Designing a minibinder against a bacterial DUF4180 domain

The surface covered by the binder was a largely helical patch on a bacterial DUF4180 domain-containing protein. It presented a tryptophan and a tyrosine, bordered by glutamates and polar amides, and the 67-residue minibinder lay against it mainly through its first two helices. All structures and outcomes here are a structural model's predictions, plausible but untested by experiment.

Target sequence: MTDQTRDIHGVRVLVFNAQGDKLVGERDANIFLSAIWEHEATLAVIPVSRLGDDFLDLRTRIAGEVIQKFVNYQVRLVILGDISAWTSTSKALRDFVYETNRGGSLWFVNDLPELDQKLSAAG

Starting binder: SKEEKRAYRREVMSYKFQIDEVIPNLGSTAFSLSLGQKISEEDKKKLEPFAPELEKMEKMKKEIYDN

On the binder's first helix, R9 and R10 met the target's acidic edge at E38, while M13 and F17 covered the region around target W37 and Y73. From the second helix, S28, F31, S32 and L35 addressed target W37 and the stretch from N72 to Q74. Each candidate carried replacements in the binder and was compared with its parent, the best design up to that point.

The first candidate, V12I/S32Y, had greatly reduced predicted binding. In the parent, V12 on the first helix only grazed target W37, and S32 on the second hydrogen-bonded to target Q74. The candidate could not be placed reliably on the target. Tyrosine holds its hydroxyl much farther out than serine and may have been unable to keep that bond, though the isoleucine could also have contributed.

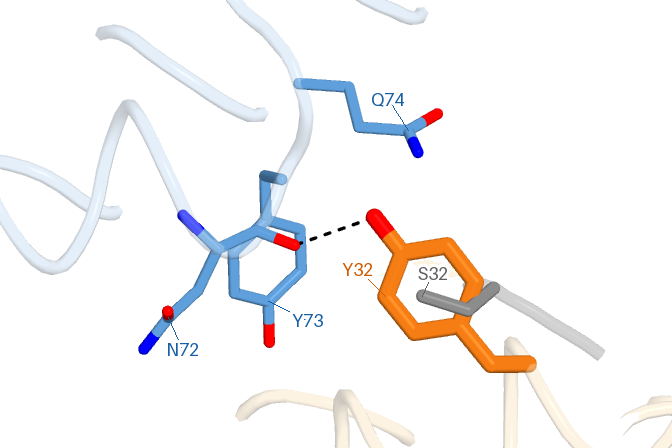
S32Y beside target N72, Y73 and Q74, with the old side chain in gray, the new one in orange and target residues in blue. Only one of the repeated predictions is pictured each time, with dashes for its possible hydrogen bonds; the discussion ignores those that don't recur across predictions.

R9L/Q37R was predicted to be very harmful. Binder R9 had hydrogen-bonded to the backbone of target W37 and lain against W37, E38 and E40, while binder Q37, in a loop, had hydrogen-bonded to target Q74. No dependable binding mode emerged. Leucine offers neither a side-chain hydrogen bond nor a positive charge for this acidic edge, and arginine may have been too long to substitute for the loop glutamine.

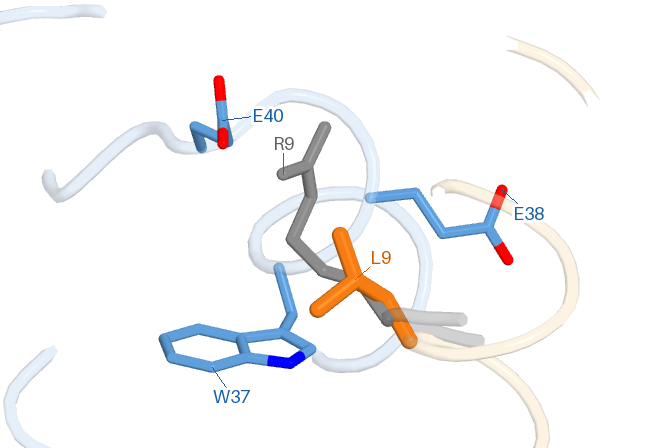
R9L with target W37, E38 and E40.

With R9Q/Y65L, predicted binding was sharply reduced. Binder Y65, on the third helix, had only brushed target E40. Glutamine at position 9 could still donate a hydrogen bond, but it is shorter than arginine and neutral, which may explain the uncertain placement. Losing the tyrosine might also have affected the binder's own fold.

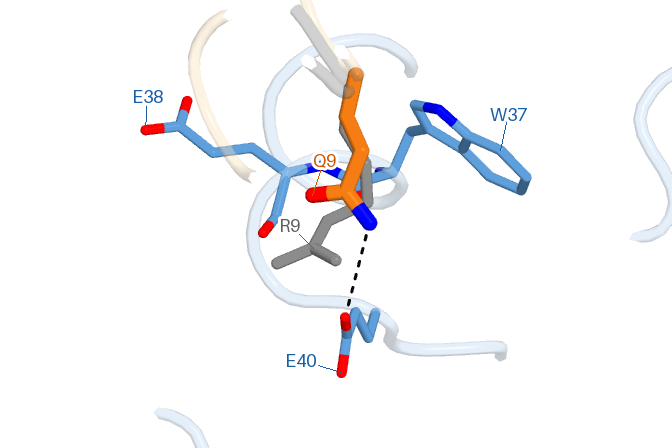
R9Q with target W37, E38 and E40.

S28V/F31M, both on the second helix, was also predicted to be strongly harmful. S28 had nestled against target N72 and Y73, hydrogen-bonding to Y73 through the backbone, and F31 had rested against target W37, Y73 and Q74. The model found no convincing complex. A branched valine could crowd that close approach, and flexible methionine lacks the flat face that phenylalanine offers neighboring rings.

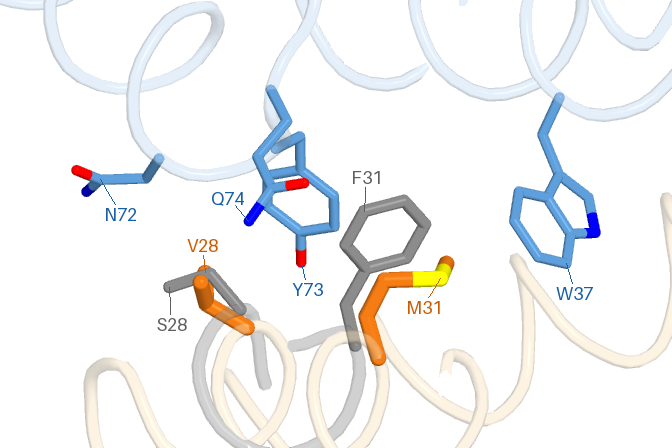
F31M and S28V with target W37, N72, Y73 and Q74.

For R9I/S32T, predicted binding was reduced, though less severely. I9 still lay against target W37 and E38, but the backbone hydrogen bond and the contact with E40 were gone. T32 only skimmed target N72 and Q74, without serine's hydrogen bond to Q74. Keeping a hydroxyl had not preserved that bond, and the missing polar interactions at both positions probably accounted for the loss.

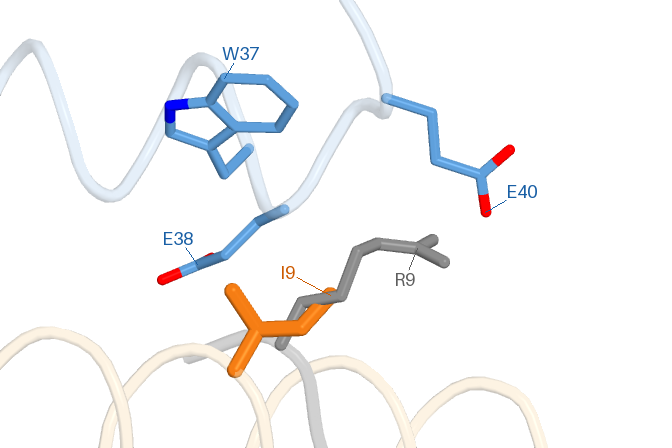
R9I with target W37, E38 and E40.

K16R/F31Q reduced predicted binding by a wide margin. Binder K16, on the first helix, had made only glancing contact with target Y73, whereas F31 had been seated against both target aromatics. The candidate's position was unresolved. Exchanging a hydrophobic ring for a polar amide seemed a likelier cause than exchanging one basic residue for another.

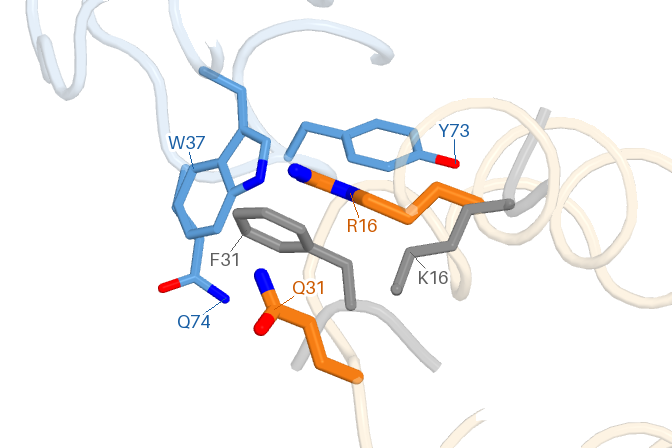
F31Q and K16R, overlaid on the parent's pose, with target W37, Y73 and Q74.

M13K/F31Y was predicted to do considerable harm. Binder M13 had fitted against target S34, W37 and Y73, sharing the two aromatics with F31, and the candidate had no reliable docking arrangement. Lysine would bring a charge into this largely nonpolar contact, and tyrosine would add a hydroxyl needing both room and a partner. Either could have been responsible.

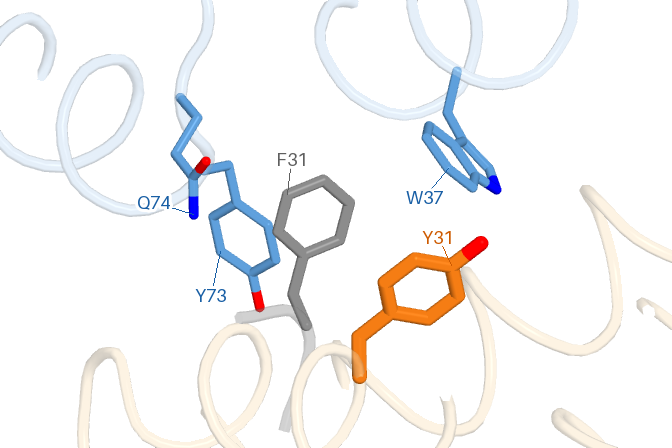
F31Y, overlaid on the parent's pose, with target W37, Y73 and Q74.

A large reduction in predicted binding followed M13A/F17L. Binder F17, a helical turn beyond M13, had covered target N30, L33, K69 and Y73. Both replacements were hydrophobic but smaller, and the model could not settle on a complex. Together they probably left too little side chain to fill the space between the first helix and the target.

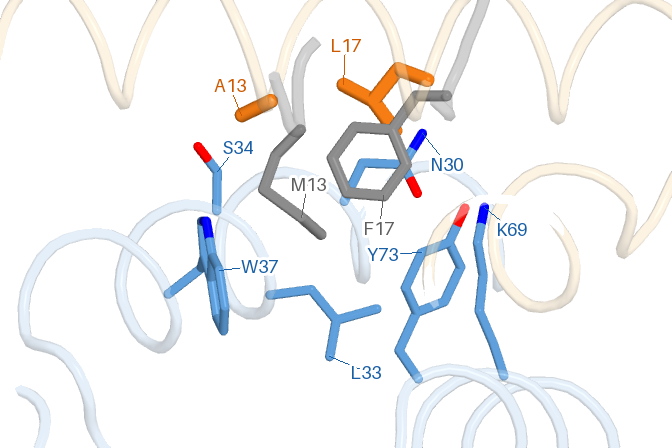
F17L and M13A, overlaid on the parent's pose, with target N30, L33, S34, W37, K69 and Y73.

The R10D/F17S candidate had much reduced predicted binding. Binder R10 had formed a salt bridge with target E38, so aspartate would set one negative charge near another. Serine at position 17 would also uncover most of the surface beneath the phenylalanine ring. Both were plausible reasons why no trustworthy placement was found.

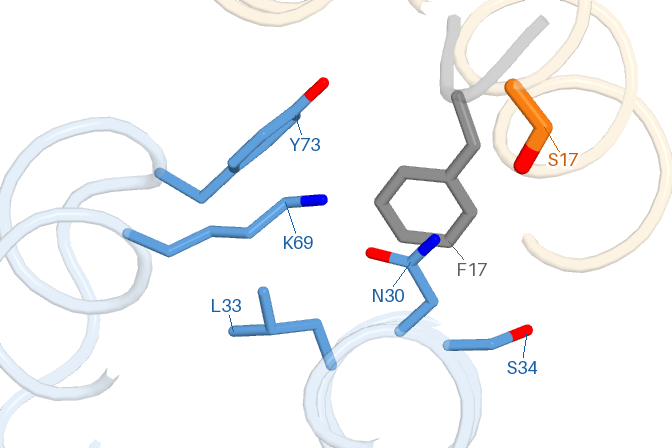
F17S, overlaid on the parent's pose, with target N30, L33, S34, K69 and Y73.

R9Y/L35A was predicted to be highly harmful. Binder R9 and L35 had both contacted target W37, from the first and second helices respectively. How the candidate would sit was unclear. Tyrosine has bulk but no positive charge for the glutamates, and alanine was probably too short to reach the tryptophan.

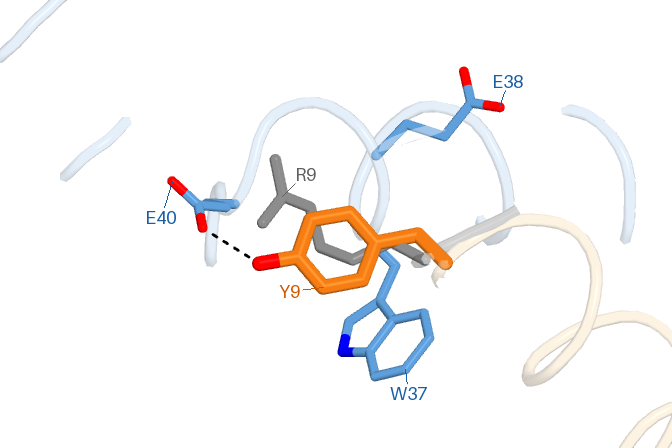
R9Y with target W37, E38 and E40.

Predicted binding was substantially reduced for R10S/K16F. Serine could not reproduce R10's salt bridge to target E38, and phenylalanine put a bulky ring where lysine had just reached target Y73. With no well-defined complex, the two effects could not be separated, although both candidates lacking R10 had now fared badly.

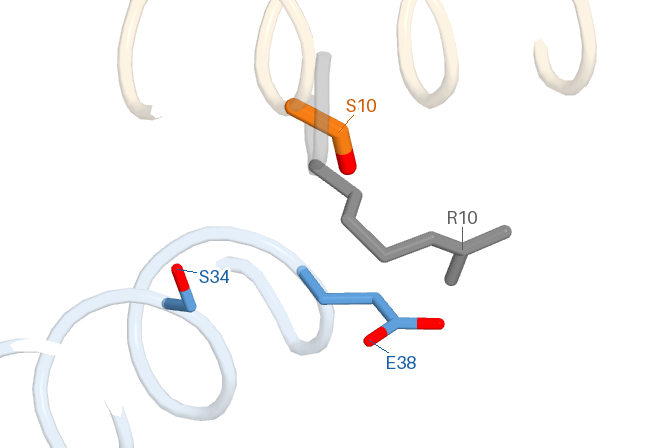
R10S with target S34 and E38.

With V12S/E21Q, predicted binding was improved. S12 grazed target W37 much as valine had. Binder E21, on the first helix, had formed a salt bridge with target R27, whereas Q21 made no persistent contact with the target. The contacts did not explain the gain, and neither replacement could be credited alone, but the salt bridge appeared dispensable. This candidate became the parent.

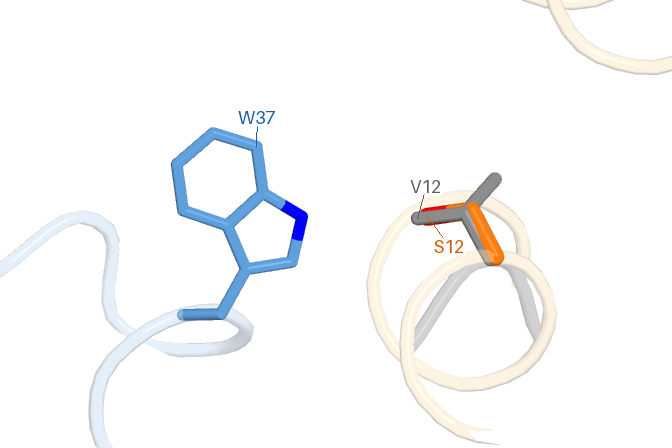
V12S beside target W37.

On the new parent, F31I/Q37R was predicted to be very harmful. It removed the ring lying against target W37, Y73 and Q74, along with the loop glutamine bonded to Q74, and left no credible binding mode. Isoleucine is hydrophobic but branched, so shape may have mattered at position 31. Q37R had also appeared in an earlier poor candidate, however, and could have shared the blame.

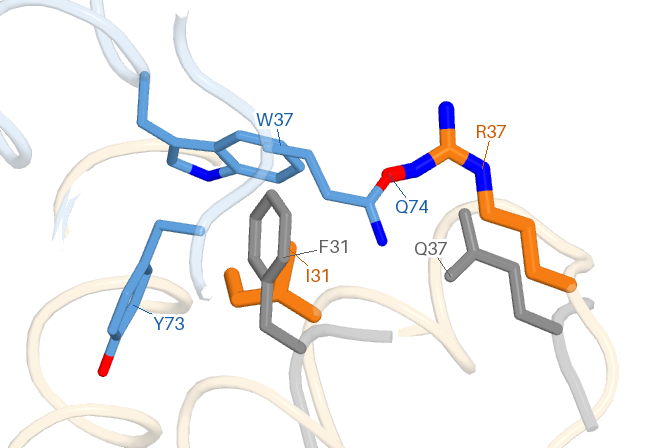
F31I and Q37R with target W37, Y73 and Q74.

S28Q/L35I markedly reduced predicted binding. In this parent, L35 only brushed target W37 and Q74, while S28 retained its close fit to N72 and Y73 and its backbone hydrogen bond. The candidate could not be positioned with confidence. Glutamine, like valine earlier, may have been too large for position 28, although isoleucine could also have disturbed the second helix.

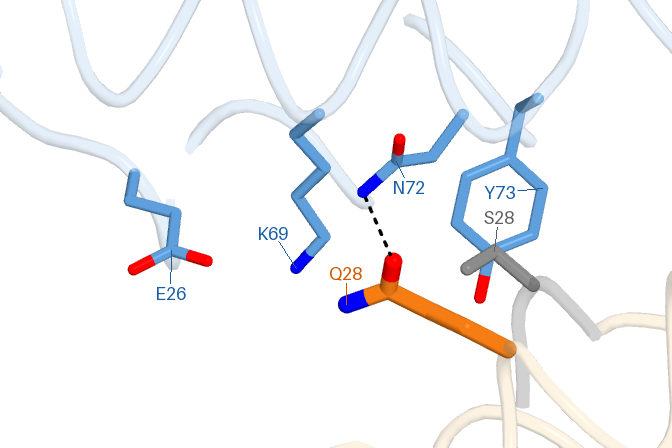
S28Q with target E26, K69, N72 and Y73.

R9Q/D20L was predicted to be severely harmful. Binder D20, on the first helix, had hydrogen-bonded to target Y73, which a leucine side chain cannot do. Glutamine again removed the charge and reach of R9, whose bond to the W37 backbone was still present in the parent. Either loss might explain the lack of a dependable complex.

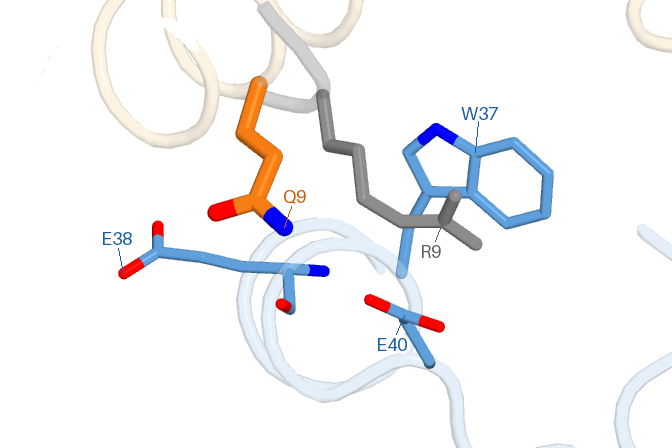
R9Q, overlaid on the parent's pose, with target W37, E38 and E40.

K16R/T29I improved predicted binding. R16 lightly touched target W37 as well as Y73, where lysine had reached only Y73. Position 29, on the second helix, had no lasting target contact as either threonine or isoleucine. So small a contact change did not clearly explain the gain, which might instead have arisen within the binder. The result did suggest that F31Q had been the main problem in K16R/F31Q, although the parents differed. Both replacements were carried forward.

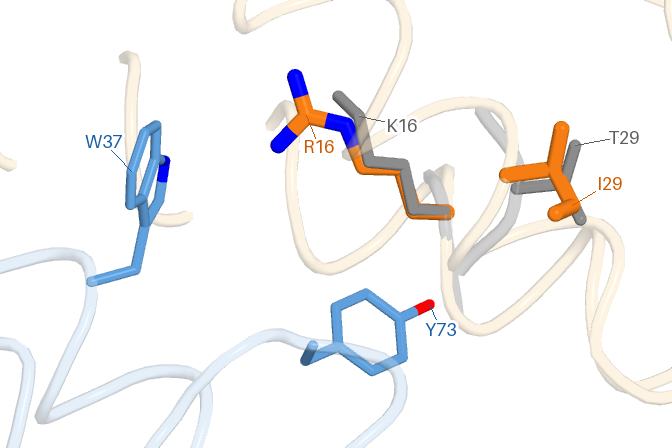
K16R and T29I with target W37 and Y73.

For S28M/Y65W, predicted binding was greatly reduced. Methionine put a long side chain where serine approached target N72 and Y73, and tryptophan enlarged a residue only marginally in contact with target E40. No reliable placement resulted. Crowding at position 28 would fit the valine and glutamine candidates too, though an effect of the tryptophan could not be excluded.

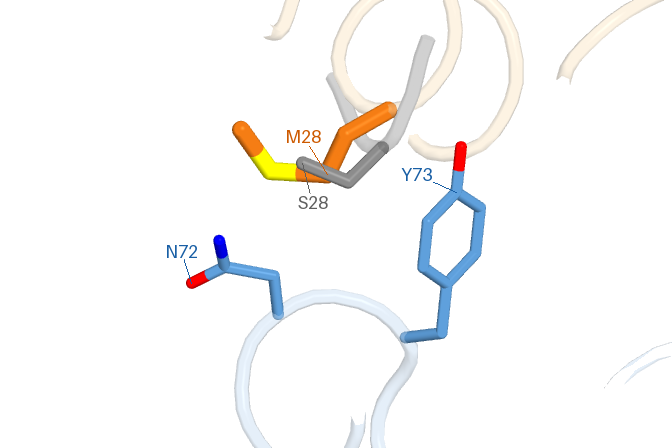
S28M with target N72 and Y73.

The best design overall carried V12S/K16R/E21Q/T29I. Its predicted binding was greatly improved over the start, and its interface was modelled with confidence.

Final binder: SKEEKRAYRRESMSYRFQIDQVIPNLGSIAFSLSLGQKISEEDKKKLEPFAPELEKMEKMKKEIYDN

Most of the original contacts survived. The final model also showed a salt bridge from binder R9 to target E40 and a hydrogen bond from binder loop residue N25 to target N72, while F17 no longer rested against target K69.

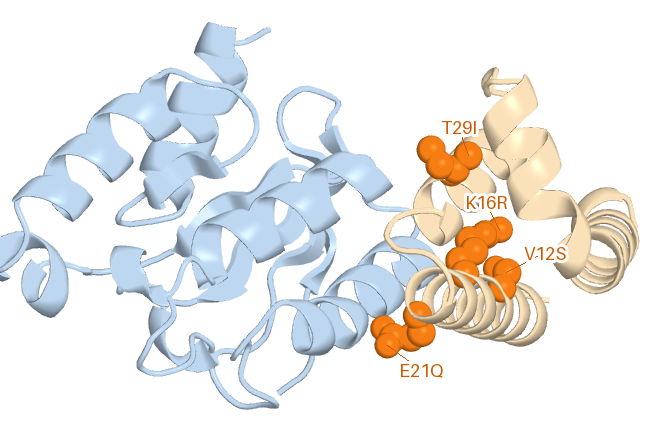
The whole final complex, with the target in pale blue, the binder in pale orange and side chains that differ from the start as orange spheres.

Because replacements always came in pairs, preferences at individual positions remained inferences. The predictions favored well-fitted hydrophobic side chains around target W37 and Y73: methionine at binder position 13, phenylalanines at 17 and 31, and leucine at 35. They favored arginines at 9 and 10 facing the acidic edge at target E38 and E40, and a small serine at 28, where the backbone bonded to Y73. Around these, binder D20 supplied a hydrogen bond to target Y73, and binder S32 and Q37 supplied bonds to target Q74.

The gains came from pairs at peripheral positions, 12 with 21 and 16 with 29. The predictions argued against shrinking the hydrophobic core or making it polar, reshaping F31, enlarging S28, removing either arginine at the acidic edge, or giving up the hydrogen bonds to the target's Y73 and Q74.